# Mutating a nanobody against a bacterial HPr family phosphocarrier protein

The target was a bacterial HPr family phosphocarrier protein: MNTAKREVKVVNASGMHLRPAAAFVQTANKHKGCDIFVTRDGQRVNGKSIMGLVMLAAAKDTVLMIECNGEGANNALEELCLLIENKFGIDS

The starting binder was a nanobody (VHH): QVQLQESGGGLVQPGGSLRLSCAASGDWDSLIEDGWYRQSPGKQRELVATILKGLGAEHVYSVKGRFTISRENAKNAWYLQMNSLKPEDTGVYYCHALSTKIGLSWGQGTQVTVSS

Here is the predicted structure of the unmutated complex.
């Protein structure tokens, strides 16, 4: 089992709101071989649940830990971190 | 408003099976995620499986191959078929839904106990 994790800062104005959370989950869902978790200040949620991500209430400038465990974890982590760094592909 | 009602929990031996049901009423068409969370003793509530609108079903690694989530749109219901149950699957299982109009909804929970 591969484990990969990286901190990334939320840079879009609205933060991890409904549409950014849905975009994250859409990307995470492409990686069927691994579990994906997002942690904010000790609160850990599953990154394949829109509900979980929205409950984090992560605003702009919040630092998140993205953790990917399993097959393809490094590729999943890279893609998810780039998504966040690119403001979830959504104008803010 | 979406209201959720679970059923199907119980006591089962290791290796056994259970089928959980969640019935939804209210504004069904606005759901973008539905599924199941569980809470084991002494732990936080955690995701088990989801159905995401437009994306399909996803199961967490620890239950892949053993649990299957499915949806029956005609009955406004979704199910969790749990096979090959293990003691570590013991907990309270909550169905959940995320609505674009109403937000988060939880069921009341149904106890699943896997013990000899």
């Amino acid at each position: 089992m591969n484990t990969a994790k990286r901190e990334v800062k939320v840079v879009n104005a609205s933060g991890m709101h409904l549409r950014p959370a849905a975009a994250f989950v859409q990307t995470a869902n492409k990686h069927k071989g691994c579990d994906i978790f997002v942690t904010r200040d000790g609160q850990r949620v599953n990154g394949k649940s829109i509900m979980g991500l929205v409950m984090l209430a992560a605003a702009k400038d919040t630092v998140l830990m993205i953790e990917c465990n399993g097959e393809g974890a490094n590729n999943a982590l890279e893609e998810l971190c780039l998504l966040i760094e690119n403001k979830f592909g959504i104008d803010s | 408003q979406v209201q959720l009602q679970e059923s199907g929990g119980g006591l089962v031996q290791p290796g056994g099976s259970l089928r959980l049901s969640c019935a939804a009423s209210g504004d069904w068409d606005s759901l973008i995620e539905d599924g199941w969370y569980r809470q084991s003793p002494g732990k936080q509530r955690e995701l088990v499986a989801t159905i995401l609108k437009g994306l399909g079903a996803e199961h967490v690694y620890s239950v892949k191959g053993r649990f299957t989530i499915s949806r029956e749109n005609a009955k406004n219901a979704w199910y969790l078929q749990m096979n090959s149950l293990k003691p570590e699957d013991t907990g309270v299982y909550y169905c959940h839904a995320l609505s674009t109009k109403i937000g988060l909804s939880w069921g009341q929970g149904t106890q699943v106990t896997v013990s000899s």

Residues are numbered sequentially along each chain, not by an antibody scheme. The site centred on the target's loop residue S49 and the helix that follows it, which exposed the nonpolar side chains of I50, M51 and M55. Nearby lay the target's helical residues L18, V25, Q26 and N29, and its polar loop residues K32, N46 and K48.

In the starting model, the binder's E33 in CDR1 hydrogen-bonded to target S49 and to the backbone of I50 and M51, while framework Y37 also bonded to S49. The binder's CDR2 lay against target V25, Q26, I50 and the two lysines. Its CDR3 and framework W106 together covered target I50, M51 and M55.

All the structures and effects on binding described here came from computational prediction, and none was measured in a laboratory. Each trial mutated the best design so far, called the reference, and was compared with it.

Trial 1. G103R in CDR3 left predicted affinity about the same. Neither glycine nor arginine held a steady contact with the target. The neighbouring binder residue I102 came to rest on target L18 without evident benefit, and the starting design remained the reference.

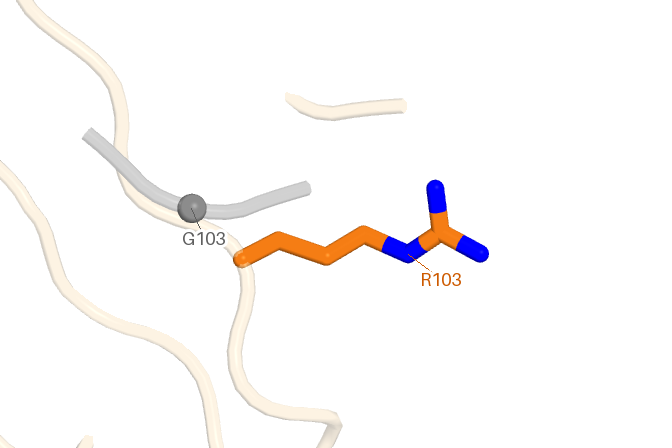
G103R is shown with the old residue in gray and the new in orange; target residues, blue in the close-ups, are too distant to appear here. Here and below, any dashes link polar atoms that lie close in one sampled model; the description keeps to bonds found in a majority of the models.

Trial 2. With E33Q in CDR1, predicted affinity decreased sharply. The glutamate had bonded to target S49 and the backbone of I50 and M51, but the glutamine variant could not be placed reliably on the target. Backbone NH groups at the start of a helix are good partners for a carboxylate, so a neutral amide of similar size was probably a poor substitute.

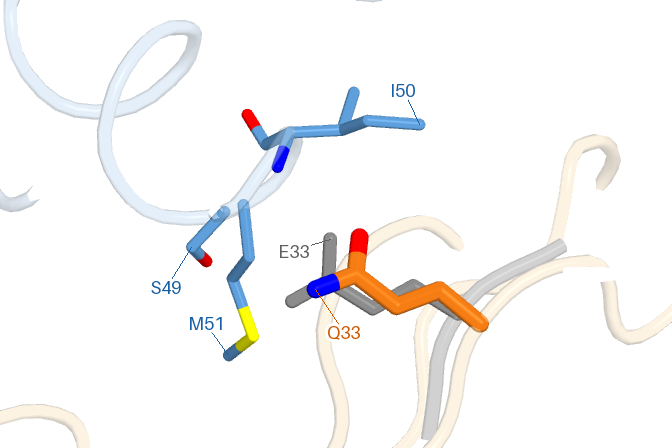
E33Q is shown with target S49, I50 and M51.

Trial 3. A57D in CDR2 increased predicted affinity and became part of the reference. Neither residue made a lasting target contact, so the effect was presumably indirect. Binder I32 gained contact with target L18, binder E33 with target M51, and binder Y37 bonded to the backbone of target G52, while binder E58 lost its salt bridge to target K48. The contacts did not reveal how the aspartate brought this about.

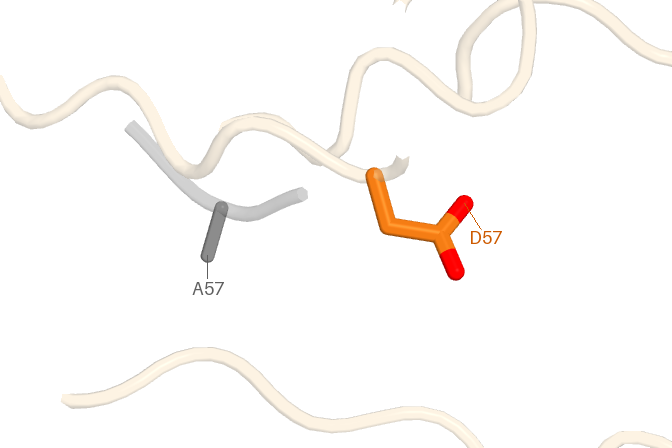
A57D is shown with no target residue near enough to draw.

Trial 4. Pairing E33L in CDR1 with L55G in CDR2 greatly decreased predicted affinity, and no dependable binding arrangement emerged. Leucine could not supply the glutamate's side-chain hydrogen bonds, and glycine removed the side chain that had rested on target V25 and Q26. This trial alone could not separate the two losses.

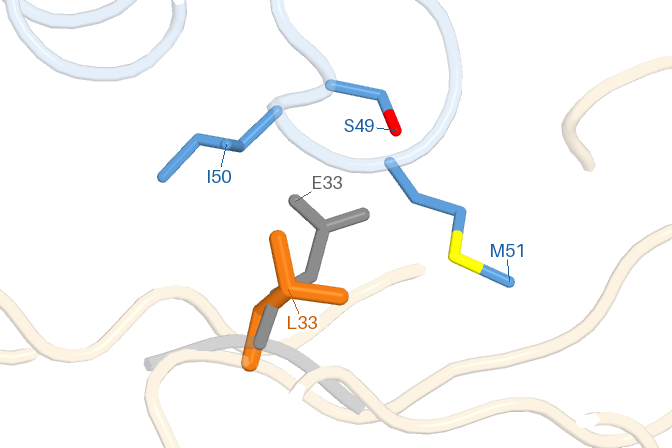
E33L is shown beside target S49, I50 and M51.

Trial 5. L52W in CDR2 decreased predicted affinity. Tryptophan kept the leucine's contacts with target V25 and I50 and added Q26, but binder E33 no longer packed against target M51, and binder S62 lost a hydrogen bond to target N46. The larger ring may have gained its local contact at the expense of the fit elsewhere.

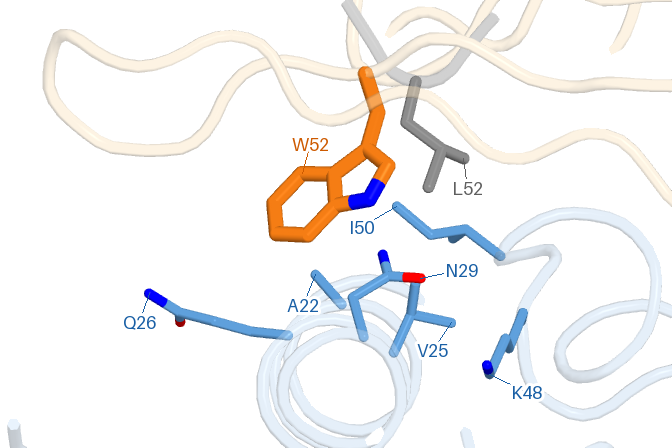
L52W is shown among target A22, V25, Q26, N29, K48 and I50.

Trial 6. After I102Y in CDR3, predicted affinity was essentially unchanged, and the mutation was not kept. Neither side chain engaged the target consistently. Binder Y37 lost its hydrogen bond to target S49, and binder L47 its packing there, apparently at little cost.

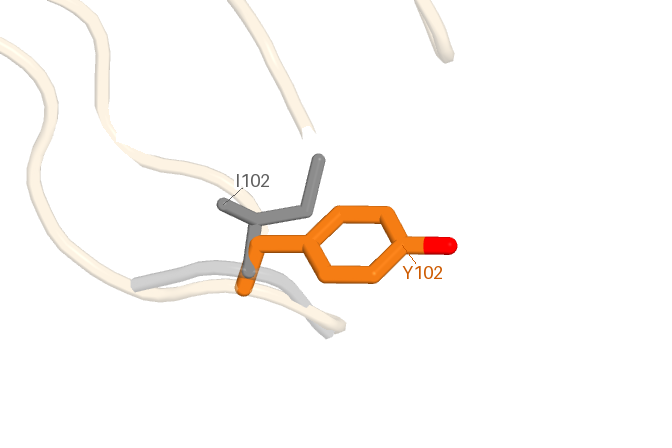
I102Y is shown with no target residue in drawing range.

Trial 7. E33L, this time alone, caused a large decrease in predicted affinity. Without the glutamate's bonds around target S49, I50 and M51, the model found no convincing complex. This mutation was therefore enough to produce a loss like that of trial 4, leaving the effect of L55G unknown.

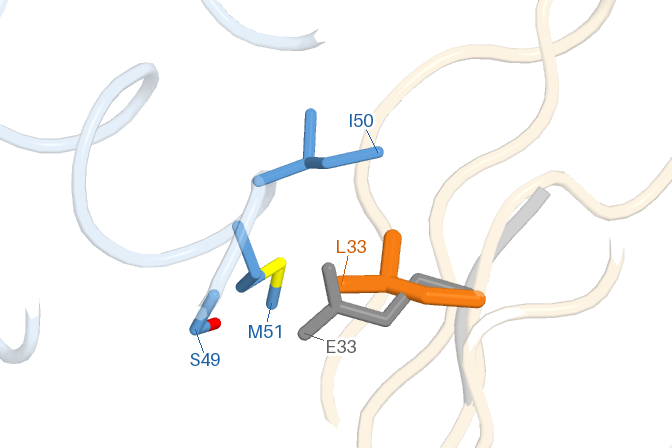
E33L is shown with target S49, I50 and M51.

Trial 8. E33Y in CDR1 and L98F in CDR3 together decreased predicted affinity steeply, and the binder's placement became uncertain. Binder L98 had touched target L18, I50 and M51, where a ring might have been crowded. Losing the carboxylate at binder position 33 was a likely explanation in itself, however, so little could be learned about phenylalanine.

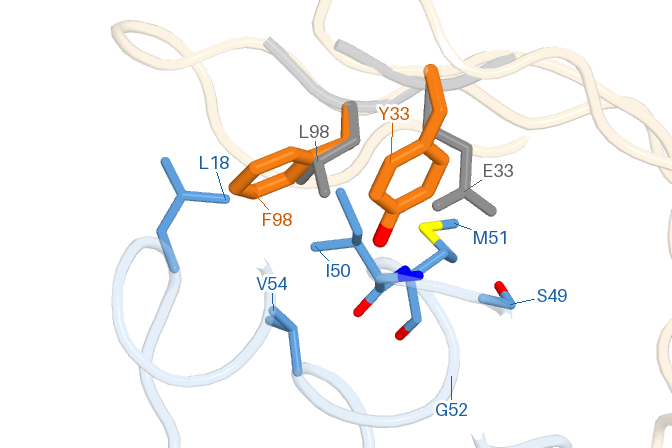
E33Y and L98F are shown with target L18, S49, I50, M51, G52 and V54.

Trial 9. H96W in CDR3 led to a decrease in predicted affinity. Tryptophan lay against target M51 as histidine had, but the binder shifted. Its Y37 lost the hydrogen bonds to target S49 and G52, and its I32 left target L18. Making room for the bulkier ring probably displaced these other contacts.

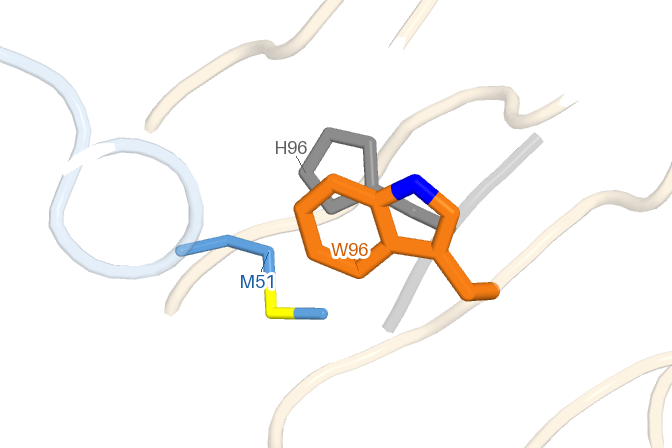
H96W is shown next to target M51.

Trial 10. When L98Y and T100W were combined in CDR3, predicted affinity decreased. Tyrosine retained target L18 and I50 but gave up M51, while tryptophan exchanged the threonine's contact with target L18 for R19 and A22. Binder L104 gained target V54, whereas binder I32 and E33 lost their packing against L18 and M51, respectively. Reaching new target surface was evidently not enough.

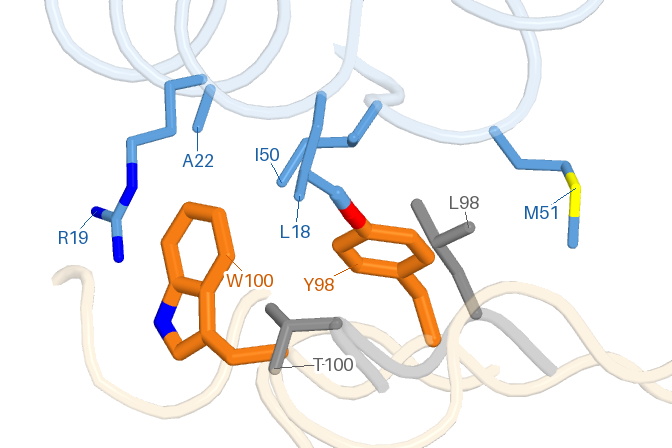
L98Y and T100W are shown with target L18, R19, A22, I50 and M51.

Trial 11. I32T in CDR1 with L52G in CDR2 decreased predicted affinity severely, leaving no trustworthy model of the complex. Both original side chains had touched target I50, with I32 also reaching target L18 and L52 reaching V25. Stripping nonpolar cover from this patch was a plausible cause, though neither mutation could be singled out.

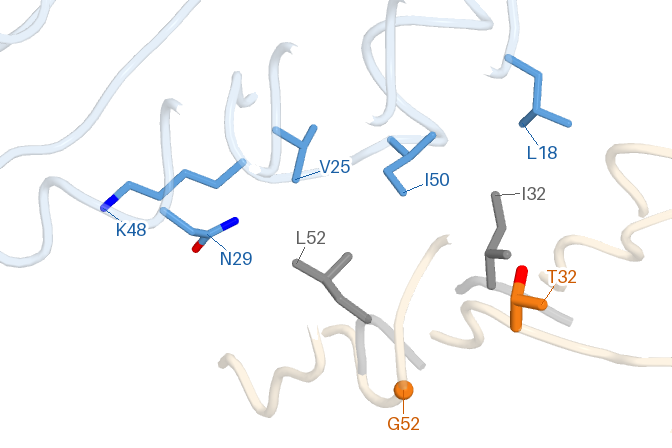
I32T and L52G are shown with target L18, V25, N29, K48 and I50.

Trial 12. L98Y by itself decreased predicted affinity. The tyrosine again kept target L18 and I50 but lost M51, and the changes at binder I32, E33 and L104 matched those in trial 10. They therefore did not require T100W. A long ring with a polar tip seemed less suited than leucine to the surface beside target M51.

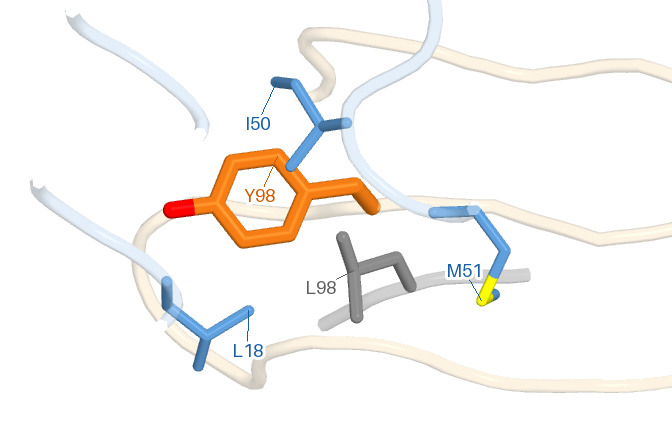
L98Y is shown against target L18, I50 and M51.

Trial 13. T100S in CDR3 made no appreciable difference to predicted affinity, so the reference still carried only A57D. Threonine had packed against target L18, which serine, lacking the methyl group, only grazed. Binder Y37 and L47 lost the same interactions with target S49 as in trial 6. None of these contacts appeared critical.

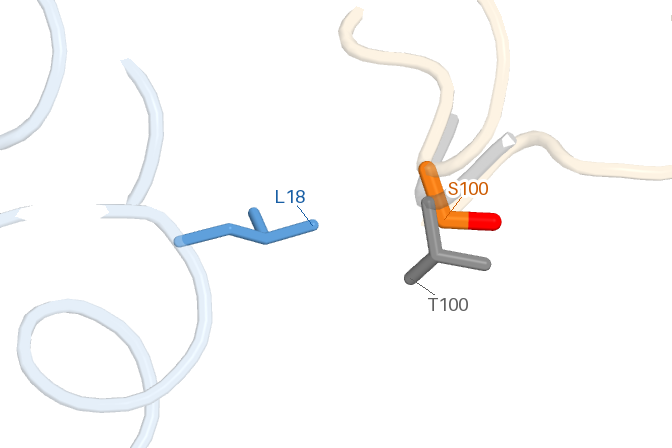
T100S is shown near target L18.

Trial 14. With E58T in CDR2 and L98V in CDR3, predicted affinity increased, and both were carried forward. Threonine gave up the salt bridge to target K32 and only brushed N29 and K32. Valine released target L18 but, unlike tyrosine, held both I50 and M51, which may have mattered. The changes at binder I32, E33 and L104 seen with L98Y recurred, so they did not distinguish a gain from a loss. Neither mutation was tested alone, and the credit belonged to the pair.

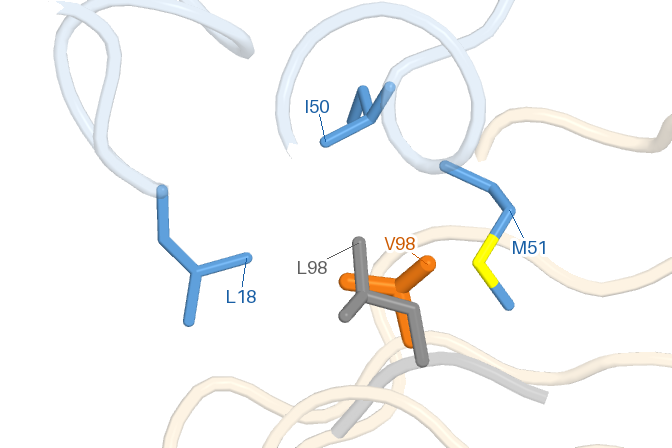
L98V is shown with target L18, I50 and M51.

Trial 15. I32N in CDR1 brought a large decrease in predicted affinity. Isoleucine had rested on target I50, whereas the asparagine variant had no well-defined position on the target. A polar amide is costly to bury against a hydrocarbon side chain, and it may also have unsettled the binder's adjacent E33.

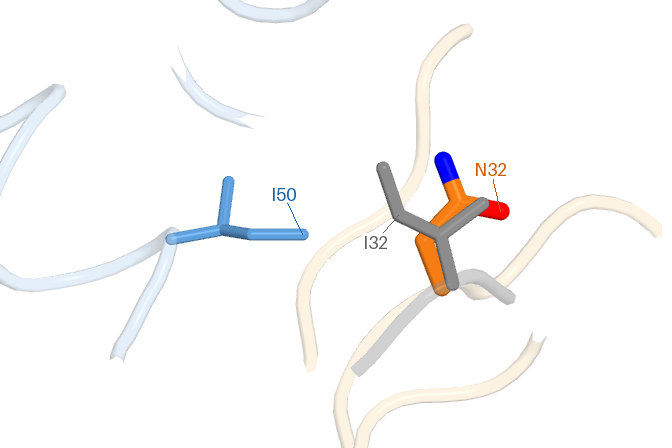
I32N is shown beside target I50.

Trial 16. I32L at the same position increased predicted affinity and joined the reference. Leucine preserved the contact with target I50, and binder L55 gained packing against target V25. Keeping the side chain nonpolar while moving its branch point may have let CDR1 and CDR2 settle more closely onto the target.

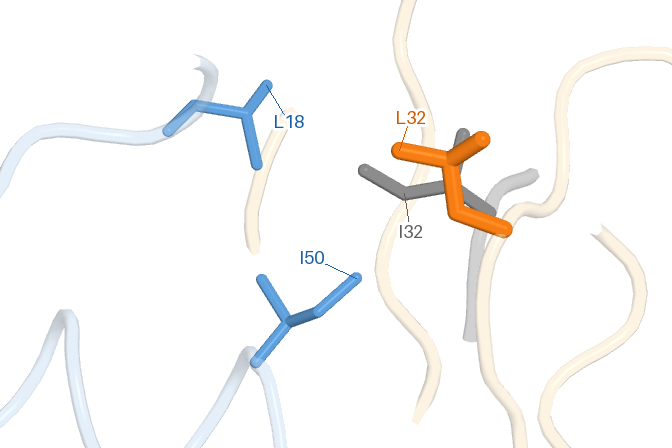
I32L is shown with target L18 and I50.

Trial 17. Combining E33I in CDR1 with G103R in CDR3 strongly decreased predicted affinity, and no reliable complex was obtained. Binder position 103 had lacked a steady target contact, and arginine there had been neutral in trial 1, although in an earlier design. The likelier cause was the loss of the glutamate's bonds to target S49, I50 and M51.

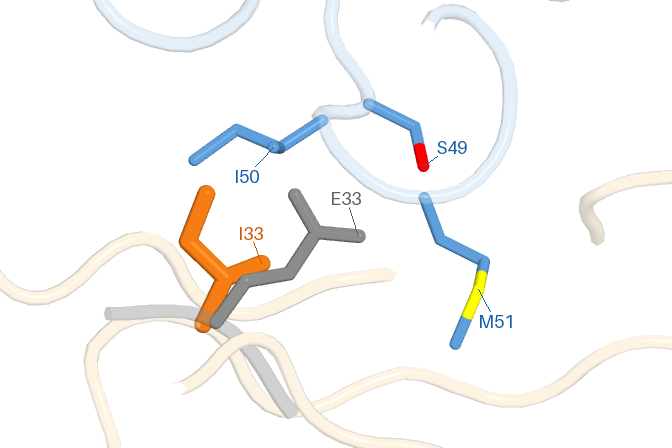
E33I is shown with target S49, I50 and M51.

Trial 18. With E33D, predicted affinity decreased sharply, and the binder could not be positioned with confidence. Aspartate kept the negative charge but was one methylene shorter. It probably could not reach target S49 and the backbone of I50 and M51 as glutamate had, suggesting that length mattered as well as charge.

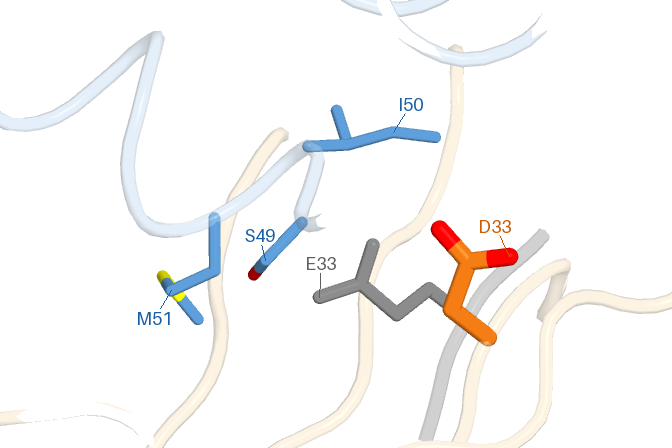
E33D is shown beside target S49, I50 and M51.

The best design overall came from trial 16 and carried I32L, A57D, E58T and L98V. Its predicted affinity was far higher than that of the starting nanobody, and its interface was modelled with confidence.

Its sequence was: QVQLQESGGGLVQPGGSLRLSCAASGDWDSLLEDGWYRQSPGKQRELVATILKGLGDTHVYSVKGRFTISRENAKNAWYLQMNSLKPEDTGVYYCHAVSTKIGLSWGQGTQVTVSS

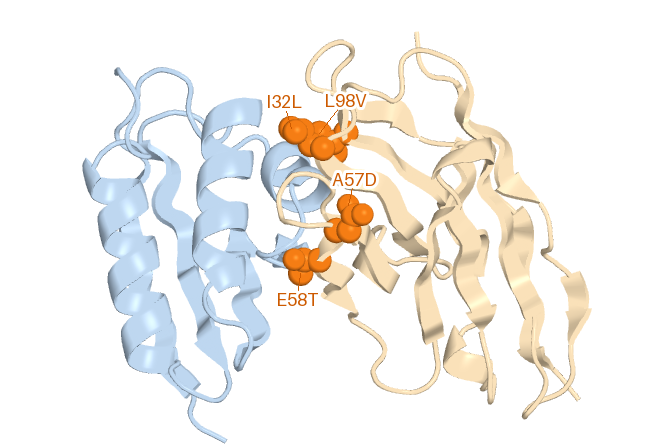
The final complex is shown with the target in pale blue, the binder in pale orange and the side chains of I32L, A57D, E58T and L98V as orange spheres.

Above all, the predictions favored a glutamate at binder position 33, bonded to target S49 and the backbone of I50 and M51. Every design that replaced it fared far worse, even with glutamine or aspartate. Around this anchor they favored aliphatic side chains of moderate size: binder L32 on target I50, L52 on target V25, and V98 on target I50 and M51. Binder Y37, H96, L104 and W106 completed the cover over target M51.

Toward the edge, the favored binder had D57, which seemed to act indirectly, and T58, which arrived together with V98 and bonded to target N29 in the final model. Single mutations at binder positions 100, 102 and 103 made little difference. The predictions argued against a polar residue at binder position 32 and against larger aromatic rings at 52, 96 and 98, even where a ring reached more of the target.